# Nanobody mutants against a Bacillaceae helix-turn-helix protein

Target, a helix-turn-helix domain-containing protein from Bacillaceae: MTKFVFANVDELREFMDKEVITTSEAIEIIGCSRQNLKQLVDHKTLNPIKSTNRDRLFLRKDIEGYKKKR

Starting binder, a 119-residue nanobody (VHH): QVQLQESGGGLVQSGGSLRLSCAASRNISGMILLGWYRQAPGNQRELVASIILRTFYLYVDSVKGRFTISRDIAENTVYLQMNSLNPEDTAVYYCKGEEEIRGRIYTYWGKGTQVTVSS

Computed backbone of the complex, before any changes:
Amino acid sequence: MTKFVFANVDELREFMDKEVITTSEAIEIIGCSRQNLKQLVDHKTLNPIKSTNRDRLFLRKDIEGYKKKR
Amino acid sequence: QVQLQESGGGLVQSGGSLRLSCAASRNISGMILLGWYRQAPGNQRELVASIILRTFYLYVDSVKGRFTISRDIAENTVYLQMNSLNPEDTAVYYCKGEEEIRGRIYTYWGKGTQVTVSS
């Protein structure tokens, strides 16, 4: 399990602003449809760090890692 | 409903160490926040350390390098290792857990455990 450690709230905010992305950014990076991304999540190929009824949040590194392996 | 129970508090000399434990009544693997907070007399309860979204570890400046939060999923327990303690760390320490169920956030607090650091 990946562990990220922060010395303070400002460091955490900066990391999240740069490295945590929404579904819209994820599909743009991968070059896939929203439905295709949903299938990747449903099959556990990609694991969001947070999901709501309206969106999902991903680590940028996970999305870019999937794109490279595709 | 999750019940949290702290233990491991006590009296310790300045420079000493304590390890706090927080036992949860059920599985903590799904908690979106697990944390330790503390409250000294006359002050508001303040964050000490937390694990957010299972992967982000956050510490306040005053405890950086001295305290370590961790968890043991198999034991349903959250820990706070406290090293190099000083009198300003004297407080009641509270365990906090949060989970999201069907879009609602549920927050749980323990009763607290007293930590007293003598000079």

The site takes in the target's N-terminus (Met1 to Asn8, including a strand at Phe4 to Phe6), the helix bearing Val9, Leu12, Phe15 and Met16, strand residues Ile49, Lys50 and Leu59, and the loop at Thr52 and Asn53. Numbering is sequential along each chain and follows no antibody scheme.

Every binding outcome is a prediction from a modeled interface, and the structures too are computed, not measured. All mutations are in the binder, and each mutant is compared with its parent, the best design up to that point.

## 1. Glutamine in place of Thr55

Thr55 lies in CDR2 and has no contacts to assign, since the starting design cannot be placed reliably on the target. The glutamine mutant shows improved predicted binding and becomes the parent.

Gln55 rests against target Met1, hydrogen-bonds to the backbone of Thr2 and pairs backbone to backbone with Phe4. Its longer, amide-tipped side chain probably helps secure CDR2 alongside the target's first strand.

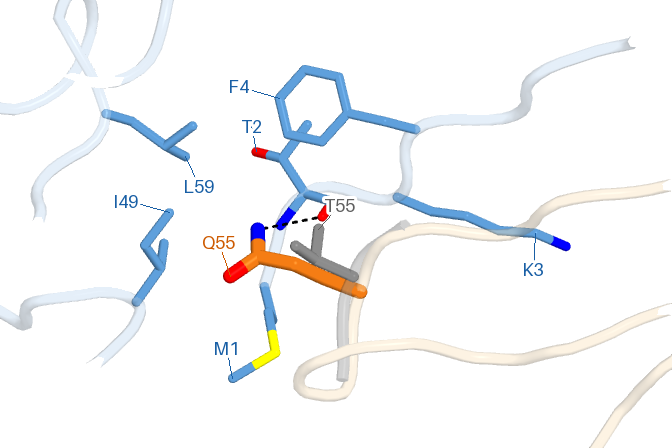
Glutamine in place of Thr55 near target Met1, Thr2 and Phe4, with the old side chain gray, the new one orange and target residues blue. In every panel, a dashed line is a polar contact in that particular model; the text follows the consensus of the predictions, so the two can differ.

## 2. Isoleucine in place of Arg54, methionine in place of Gln55

In CDR2, Arg54 only grazes target Met1 and Ile49, while Gln55 contacts Met1, Thr2 and Phe4. With both mutations, predicted binding is down against the parent.

Ile54 just brushes Met1. Met55 keeps the backbone bond to Phe4 and packs against Phe4 and Ile49, but loses the Thr2 hydrogen bond. Binder Phe56 also trades target Leu59 for Leu12. The missing hydrogen bond is a plausible cost, though either mutation could be responsible.

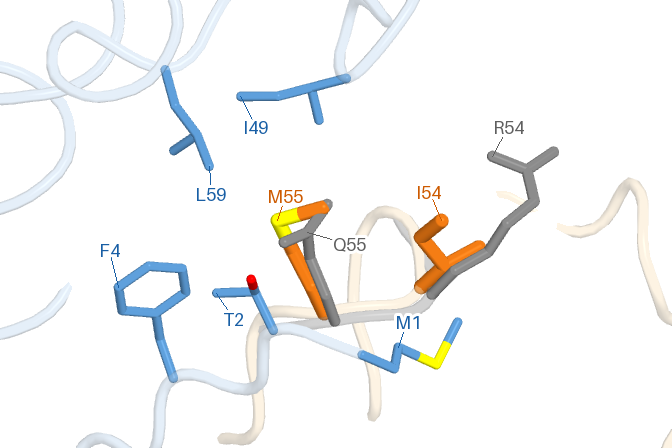
Isoleucine in place of Arg54 and methionine in place of Gln55, with target Met1, Thr2, Phe4 and Ile49.

## 3. Tyrosine in place of Leu53, asparagine in place of Tyr59

Leu53 in CDR2 lies against target Lys50. Tyr59, further along, covers target Val5 and shares a backbone hydrogen bond with Phe6. The mutant's predicted binding roughly parallels the parent's, and neither mutation is kept.

Tyr53 touches both Ile49 and Lys50. Asn59 gives up Val5 but makes backbone bonds to Phe6 and Asn8. Gains and losses may cancel, and backbone pairing evidently does not require a ring at position 59.

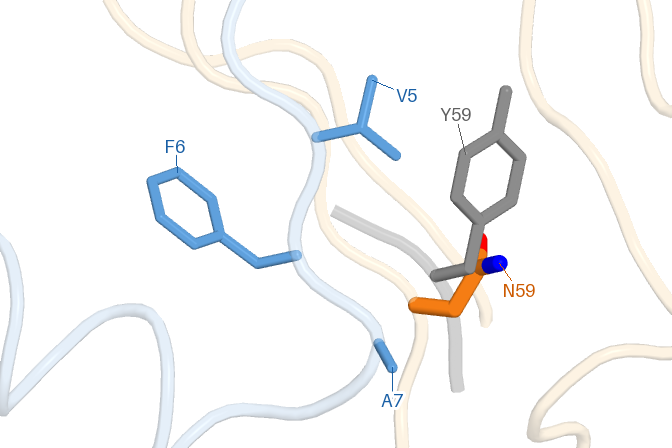
Asparagine in place of Tyr59, with target Val5, Phe6 and Ala7.

## 4. Isoleucine in place of Phe56

Phe56 in CDR2 sits in a hydrophobic pocket formed by target Phe4, Phe6, Phe15, Ile49 and Leu59. Isoleucine is predicted to destabilize the complex severely.

The mutant has no dependable pose, so hydrophobicity alone seems insufficient. Isoleucine branches at the beta carbon, right beside the backbone, which may be the wrong shape for this pocket.

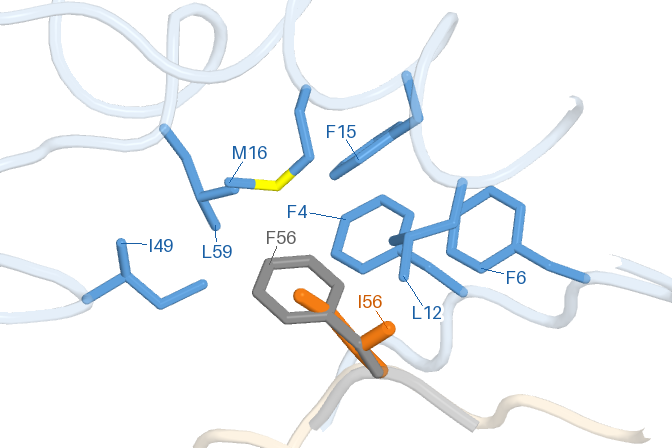
Isoleucine in place of Phe56 among target Phe4, Phe6, Phe15, Ile49 and Leu59.

## 5. Phenylalanine in place of Tyr59, leucine in place of Glu100

Tyr59 contacts target Val5 and Phe6, and Glu100 in CDR3 forms a salt bridge with target Lys50. The double mutant shows greatly reduced predicted binding.

No convincing complex emerges. Leucine cannot pair with a lysine's charge, whereas phenylalanine removes only a hydroxyl at a position that accepted asparagine in mutant 3. The salt bridge is the likelier loss, but neither mutation is tested alone.

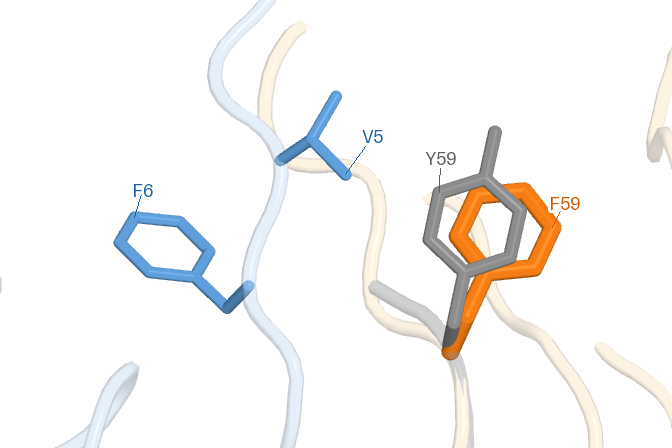
Phenylalanine in place of Tyr59, with target Val5 and Phe6.

## 6. Arginine in place of Gln55, aspartate in place of Gly103

Gln55 holds the target's N-terminus through Met1, Thr2 and Phe4, while Gly103 in CDR3 makes no lasting contact. Predicted binding goes down relative to the parent.

The binder's placement becomes uncertain. Arginine may be too long or too charged to stand in for the glutamine, though this mutant alone cannot separate its effect from the aspartate's.

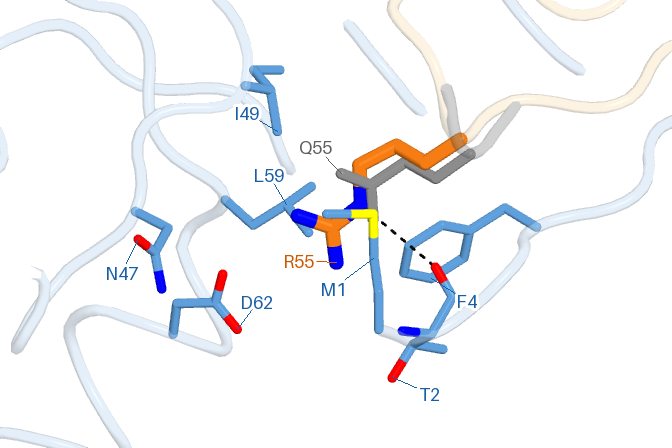
Arginine in place of Gln55, with target Met1, Thr2, Phe4, Ile49 and Asp62.

## 7. Tryptophan in place of Arg54

Arg54 makes only glancing contact with target Met1 and Ile49. In predicted binding, the tryptophan mutant underperforms the parent by a wide margin.

It finds no reliable pose, which the arginine's slight contacts do not explain. Arg54 may support the shape or solubility of CDR2, since the other mutant that puts a hydrophobic residue here, mutant 2, also falls behind.

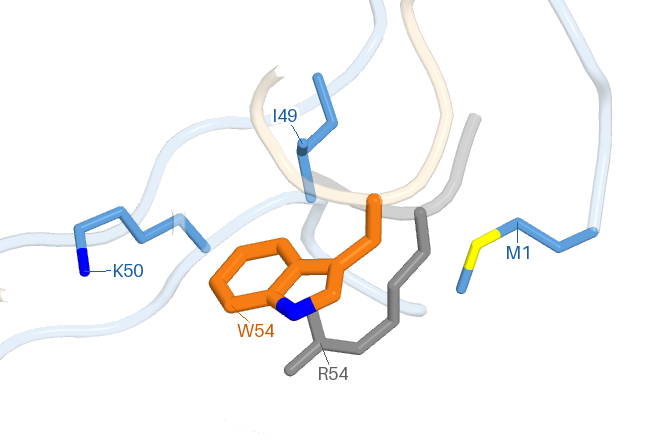
Tryptophan in place of Arg54, with target Met1, Ile49 and Lys50.

## 8. Phenylalanine in place of Leu53

Leu53 leans on target Lys50. The computed outcome of phenylalanine here is a less stable complex.

Phe53 still leans on Lys50, so the contacts do not account for the drop. Nor can rings be ruled out in general, because tyrosine here, with a second mutation, held level in mutant 3.

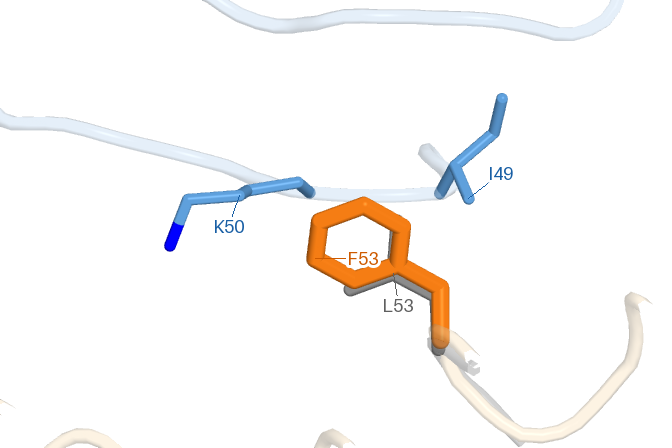
Phenylalanine in place of Leu53, with target Ile49 and Lys50.

## 9. Glutamine in place of Tyr57

Tyr57 in CDR2 lies over target Lys3 and Val5 and makes backbone hydrogen bonds with Phe4 and Phe6. The mutant shows sharply reduced predicted binding.

No trustworthy pose remains. Glutamine could in principle make the same backbone bonds, so the broad ring probably matters, covering the two target side chains and steadying the paired strands.

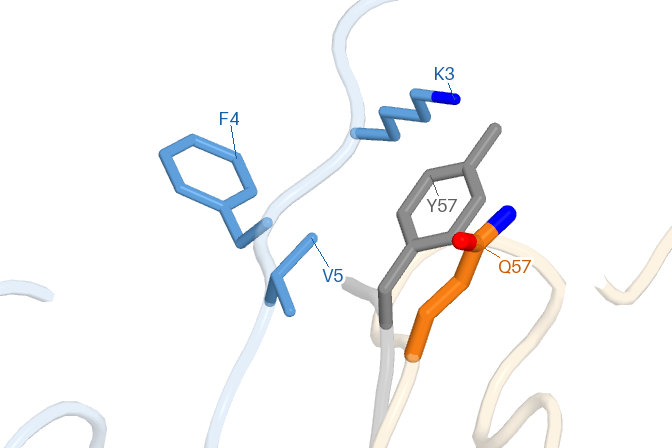
Glutamine in place of Tyr57, with target Lys3, Phe4 and Val5.

## 10. Aspartate in place of Gly103

Gly103 has no side chain and no consistent contact with the target. With aspartate alone, predicted binding is about flat, and the parent stays.

Asp103 gains a hydrogen bond to target Asn53, perhaps offset by the cost of drawing a charge away from water. Its neutrality points to Arg55 as the main liability in mutant 6.

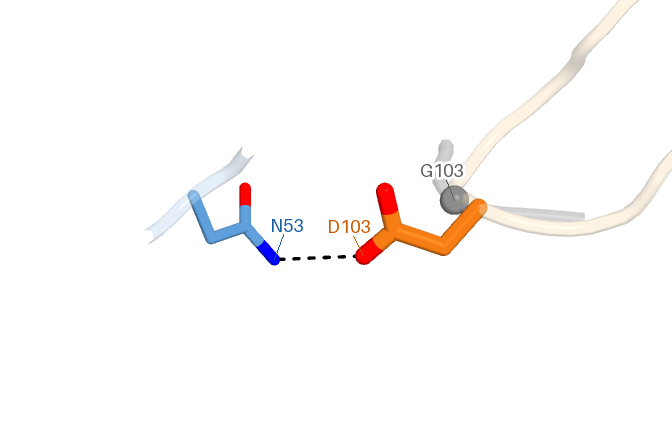
Aspartate in place of Gly103, with target Asn53.

## 11. Aspartate in place of Glu100

Glu100 pairs with the positive charge of target Lys50. The mutant's predicted binding runs about level with the parent's, so the parent is retained.

Asp100 keeps the salt bridge despite being one carbon shorter. The flexible lysine can probably reach either acid.

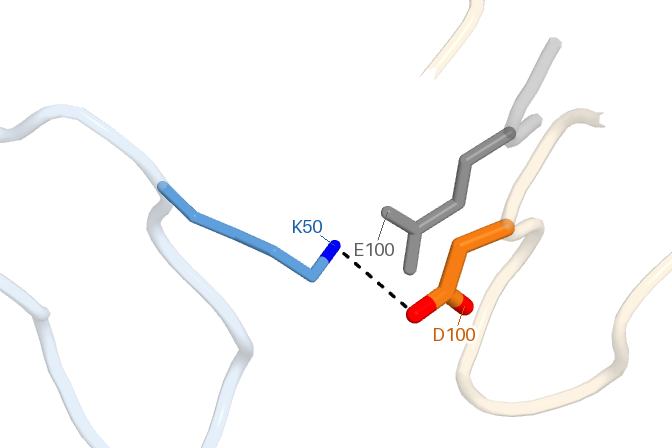
Aspartate in place of Glu100, with target Lys50.

## 12. Methionine in place of Phe56

Phe56 fills the pocket between target Phe4, Phe6, Phe15, Ile49 and Leu59. Methionine leaves the predicted stability of the complex essentially unchanged and is not carried forward.

Met56 keeps Phe6 and Phe15, gives up the other three and reaches Leu12 and Met16 on the target helix. The pocket apparently needs no aromatic ring, and this unbranched chain may succeed by bending to fit.

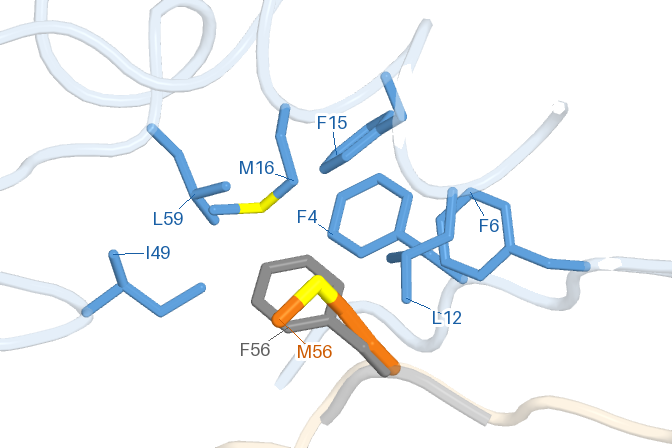
Methionine in place of Phe56 among target Phe4, Phe6, Leu12, Phe15 and Met16.

## 13. Valine in place of Phe56

The ring of Phe56 touches the target's three pocket phenylalanines, along with Ile49 and Leu59. The valine mutant shows far weaker predicted binding.

It cannot be placed with confidence. Valine is beta-branched like isoleucine and smaller still, so it likely crowds the pocket's entrance while leaving the interior empty.

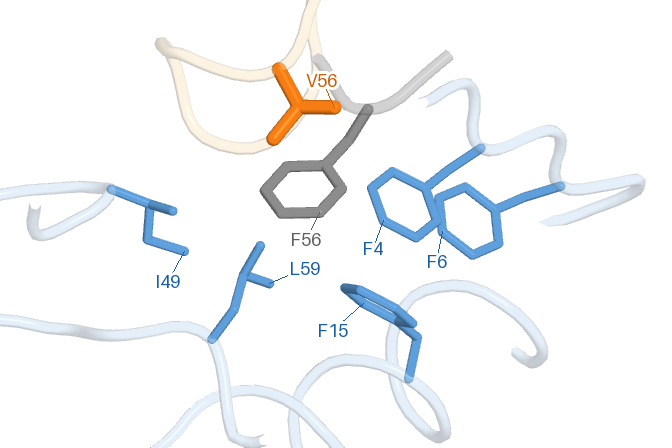
Valine in place of Phe56 among target Phe4, Phe6, Phe15, Ile49 and Leu59.

## 14. Leucine in place of Phe56

Phe56 again starts in contact with target Phe4, Phe6, Phe15, Ile49 and Leu59. With leucine, predicted binding is up substantially, and this mutant becomes the parent.

Leu56 keeps the first four contacts and exchanges Leu59 for Leu12, while binder Leu53 gains target Ile49. Leucine and isoleucine have the same atoms, so their opposite outcomes point to shape. Like phenylalanine and methionine, leucine is unbranched at the beta carbon, and its compact forked tip may seat more snugly than either.

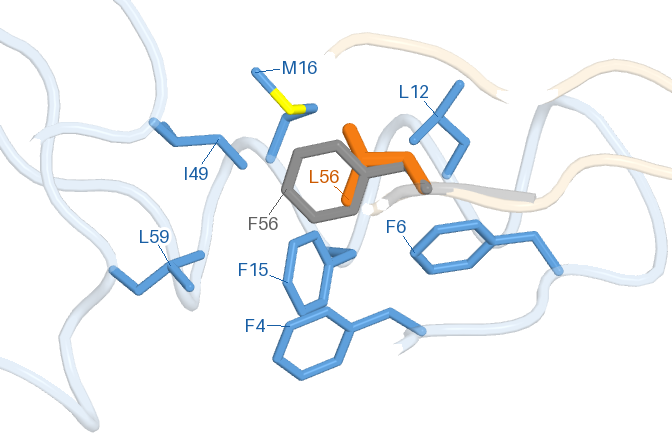
Leucine in place of Phe56 among target Phe4, Phe6, Leu12, Phe15 and Ile49.

## 15. Aspartate in place of both Glu100 and Gly103

In CDR3, Glu100 forms the salt bridge to target Lys50, and Gly103 has no stable partner. The double mutant outperforms the parent in predicted binding and replaces it.

Asp100 preserves the salt bridge. Asp103 packs against target Asn53 and hydrogen-bonds to both its side chain and its backbone. Each mutation was neutral alone, but on the earlier Phe56 parent. The shorter acid may draw CDR3 closer, or Leu56 may reposition the binder, so neither aspartate can be credited separately.

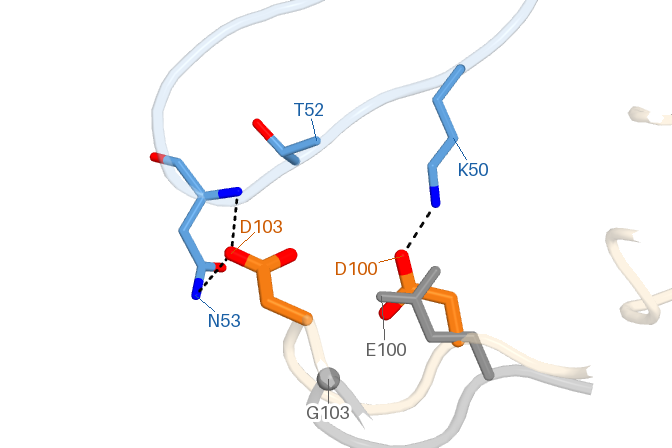
Aspartate in place of Glu100 and Gly103, with target Lys50, Thr52 and Asn53.

## 16. Threonine in place of Leu56

Leu56 nestles among target Phe4, Phe6, Leu12, Phe15 and Ile49. Threonine is predicted to destabilize the complex greatly.

The model no longer settles on a pose. Threonine is short and beta-branched like valine, and would also bring a hydroxyl into nonpolar surroundings. All three beta-branched residues tried here fare badly, which supports an explanation based on shape.

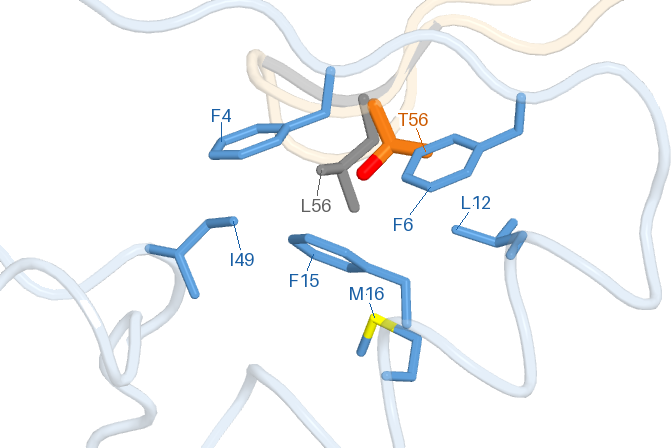
Threonine in place of Leu56, laid onto the parent's pose, with target Phe4, Phe6, Leu12, Phe15 and Ile49.

## 17. Alanine in place of Leu58

Leu58 in CDR2 packs against target Phe6, Asn8 and Val9, where the first strand leads into the helix. The alanine mutant shows much lower predicted binding and is set aside.

Its position on the target is unresolved. A lone methyl group probably cannot cover this patch, suggesting that Leu58 is a second hydrophobic anchor.

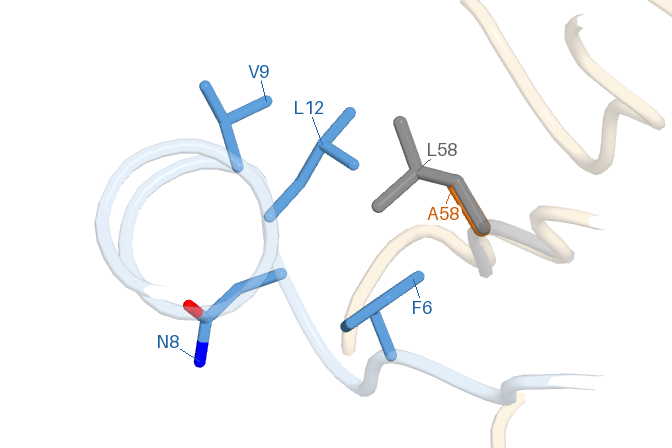
Alanine in place of Leu58, laid onto the parent's pose, with target Phe6, Asn8 and Val9.

## The final design

The best design is mutant 15, which carries Gln55, Leu56, Asp100 and Asp103. Its predicted binding is far better than the starting design's, and its interface is modeled with confidence. Beyond the CDRs, framework Lys64 also touches target Ala7.

Final sequence: QVQLQESGGGLVQSGGSLRLSCAASRNISGMILLGWYRQAPGNQRELVASIILRQLYLYVDSVKGRFTISRDIAENTVYLQMNSLNPEDTAVYYCKGEEDIRDRIYTYWGKGTQVTVSS

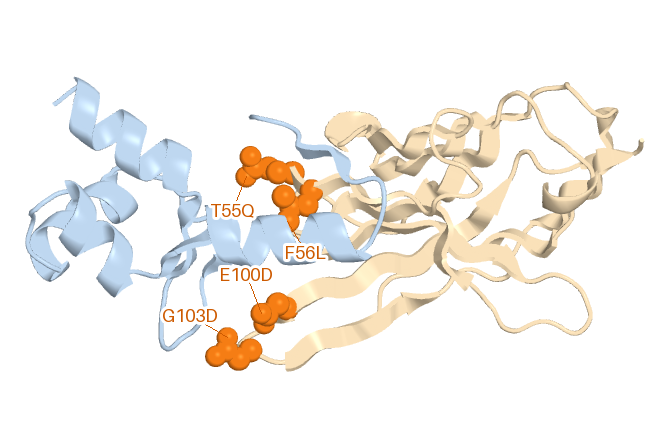
The final complex, with the target pale blue, the binder pale orange and side chains that differ from the start as orange spheres.

## What the target wants from a binder

The predictions favor a CDR2 that pairs as a strand with target Phe4 to Phe6, through the backbone of binder positions 55, 57 and 59. They prefer glutamine at 55 to reach the target's Thr2 backbone, tyrosine at 57 over Lys3 and Val5, and leucine at 58 against Phe6 and Val9. Position 56 needs a sizeable hydrophobic side chain without a beta branch for the target's pocket: leucine does best, with phenylalanine and methionine behind it.

In CDR3, the predictions favor an acid at 100 facing target Lys50, best of all as aspartate together with a second aspartate at 103 for Asn53.

They disfavor isoleucine, valine or threonine at 56, glutamine at 57, alanine at 58, tryptophan at 54 and phenylalanine at 53. Arginine or methionine at 55 and loss of the charge at 100 also look risky, although that evidence comes from double mutants.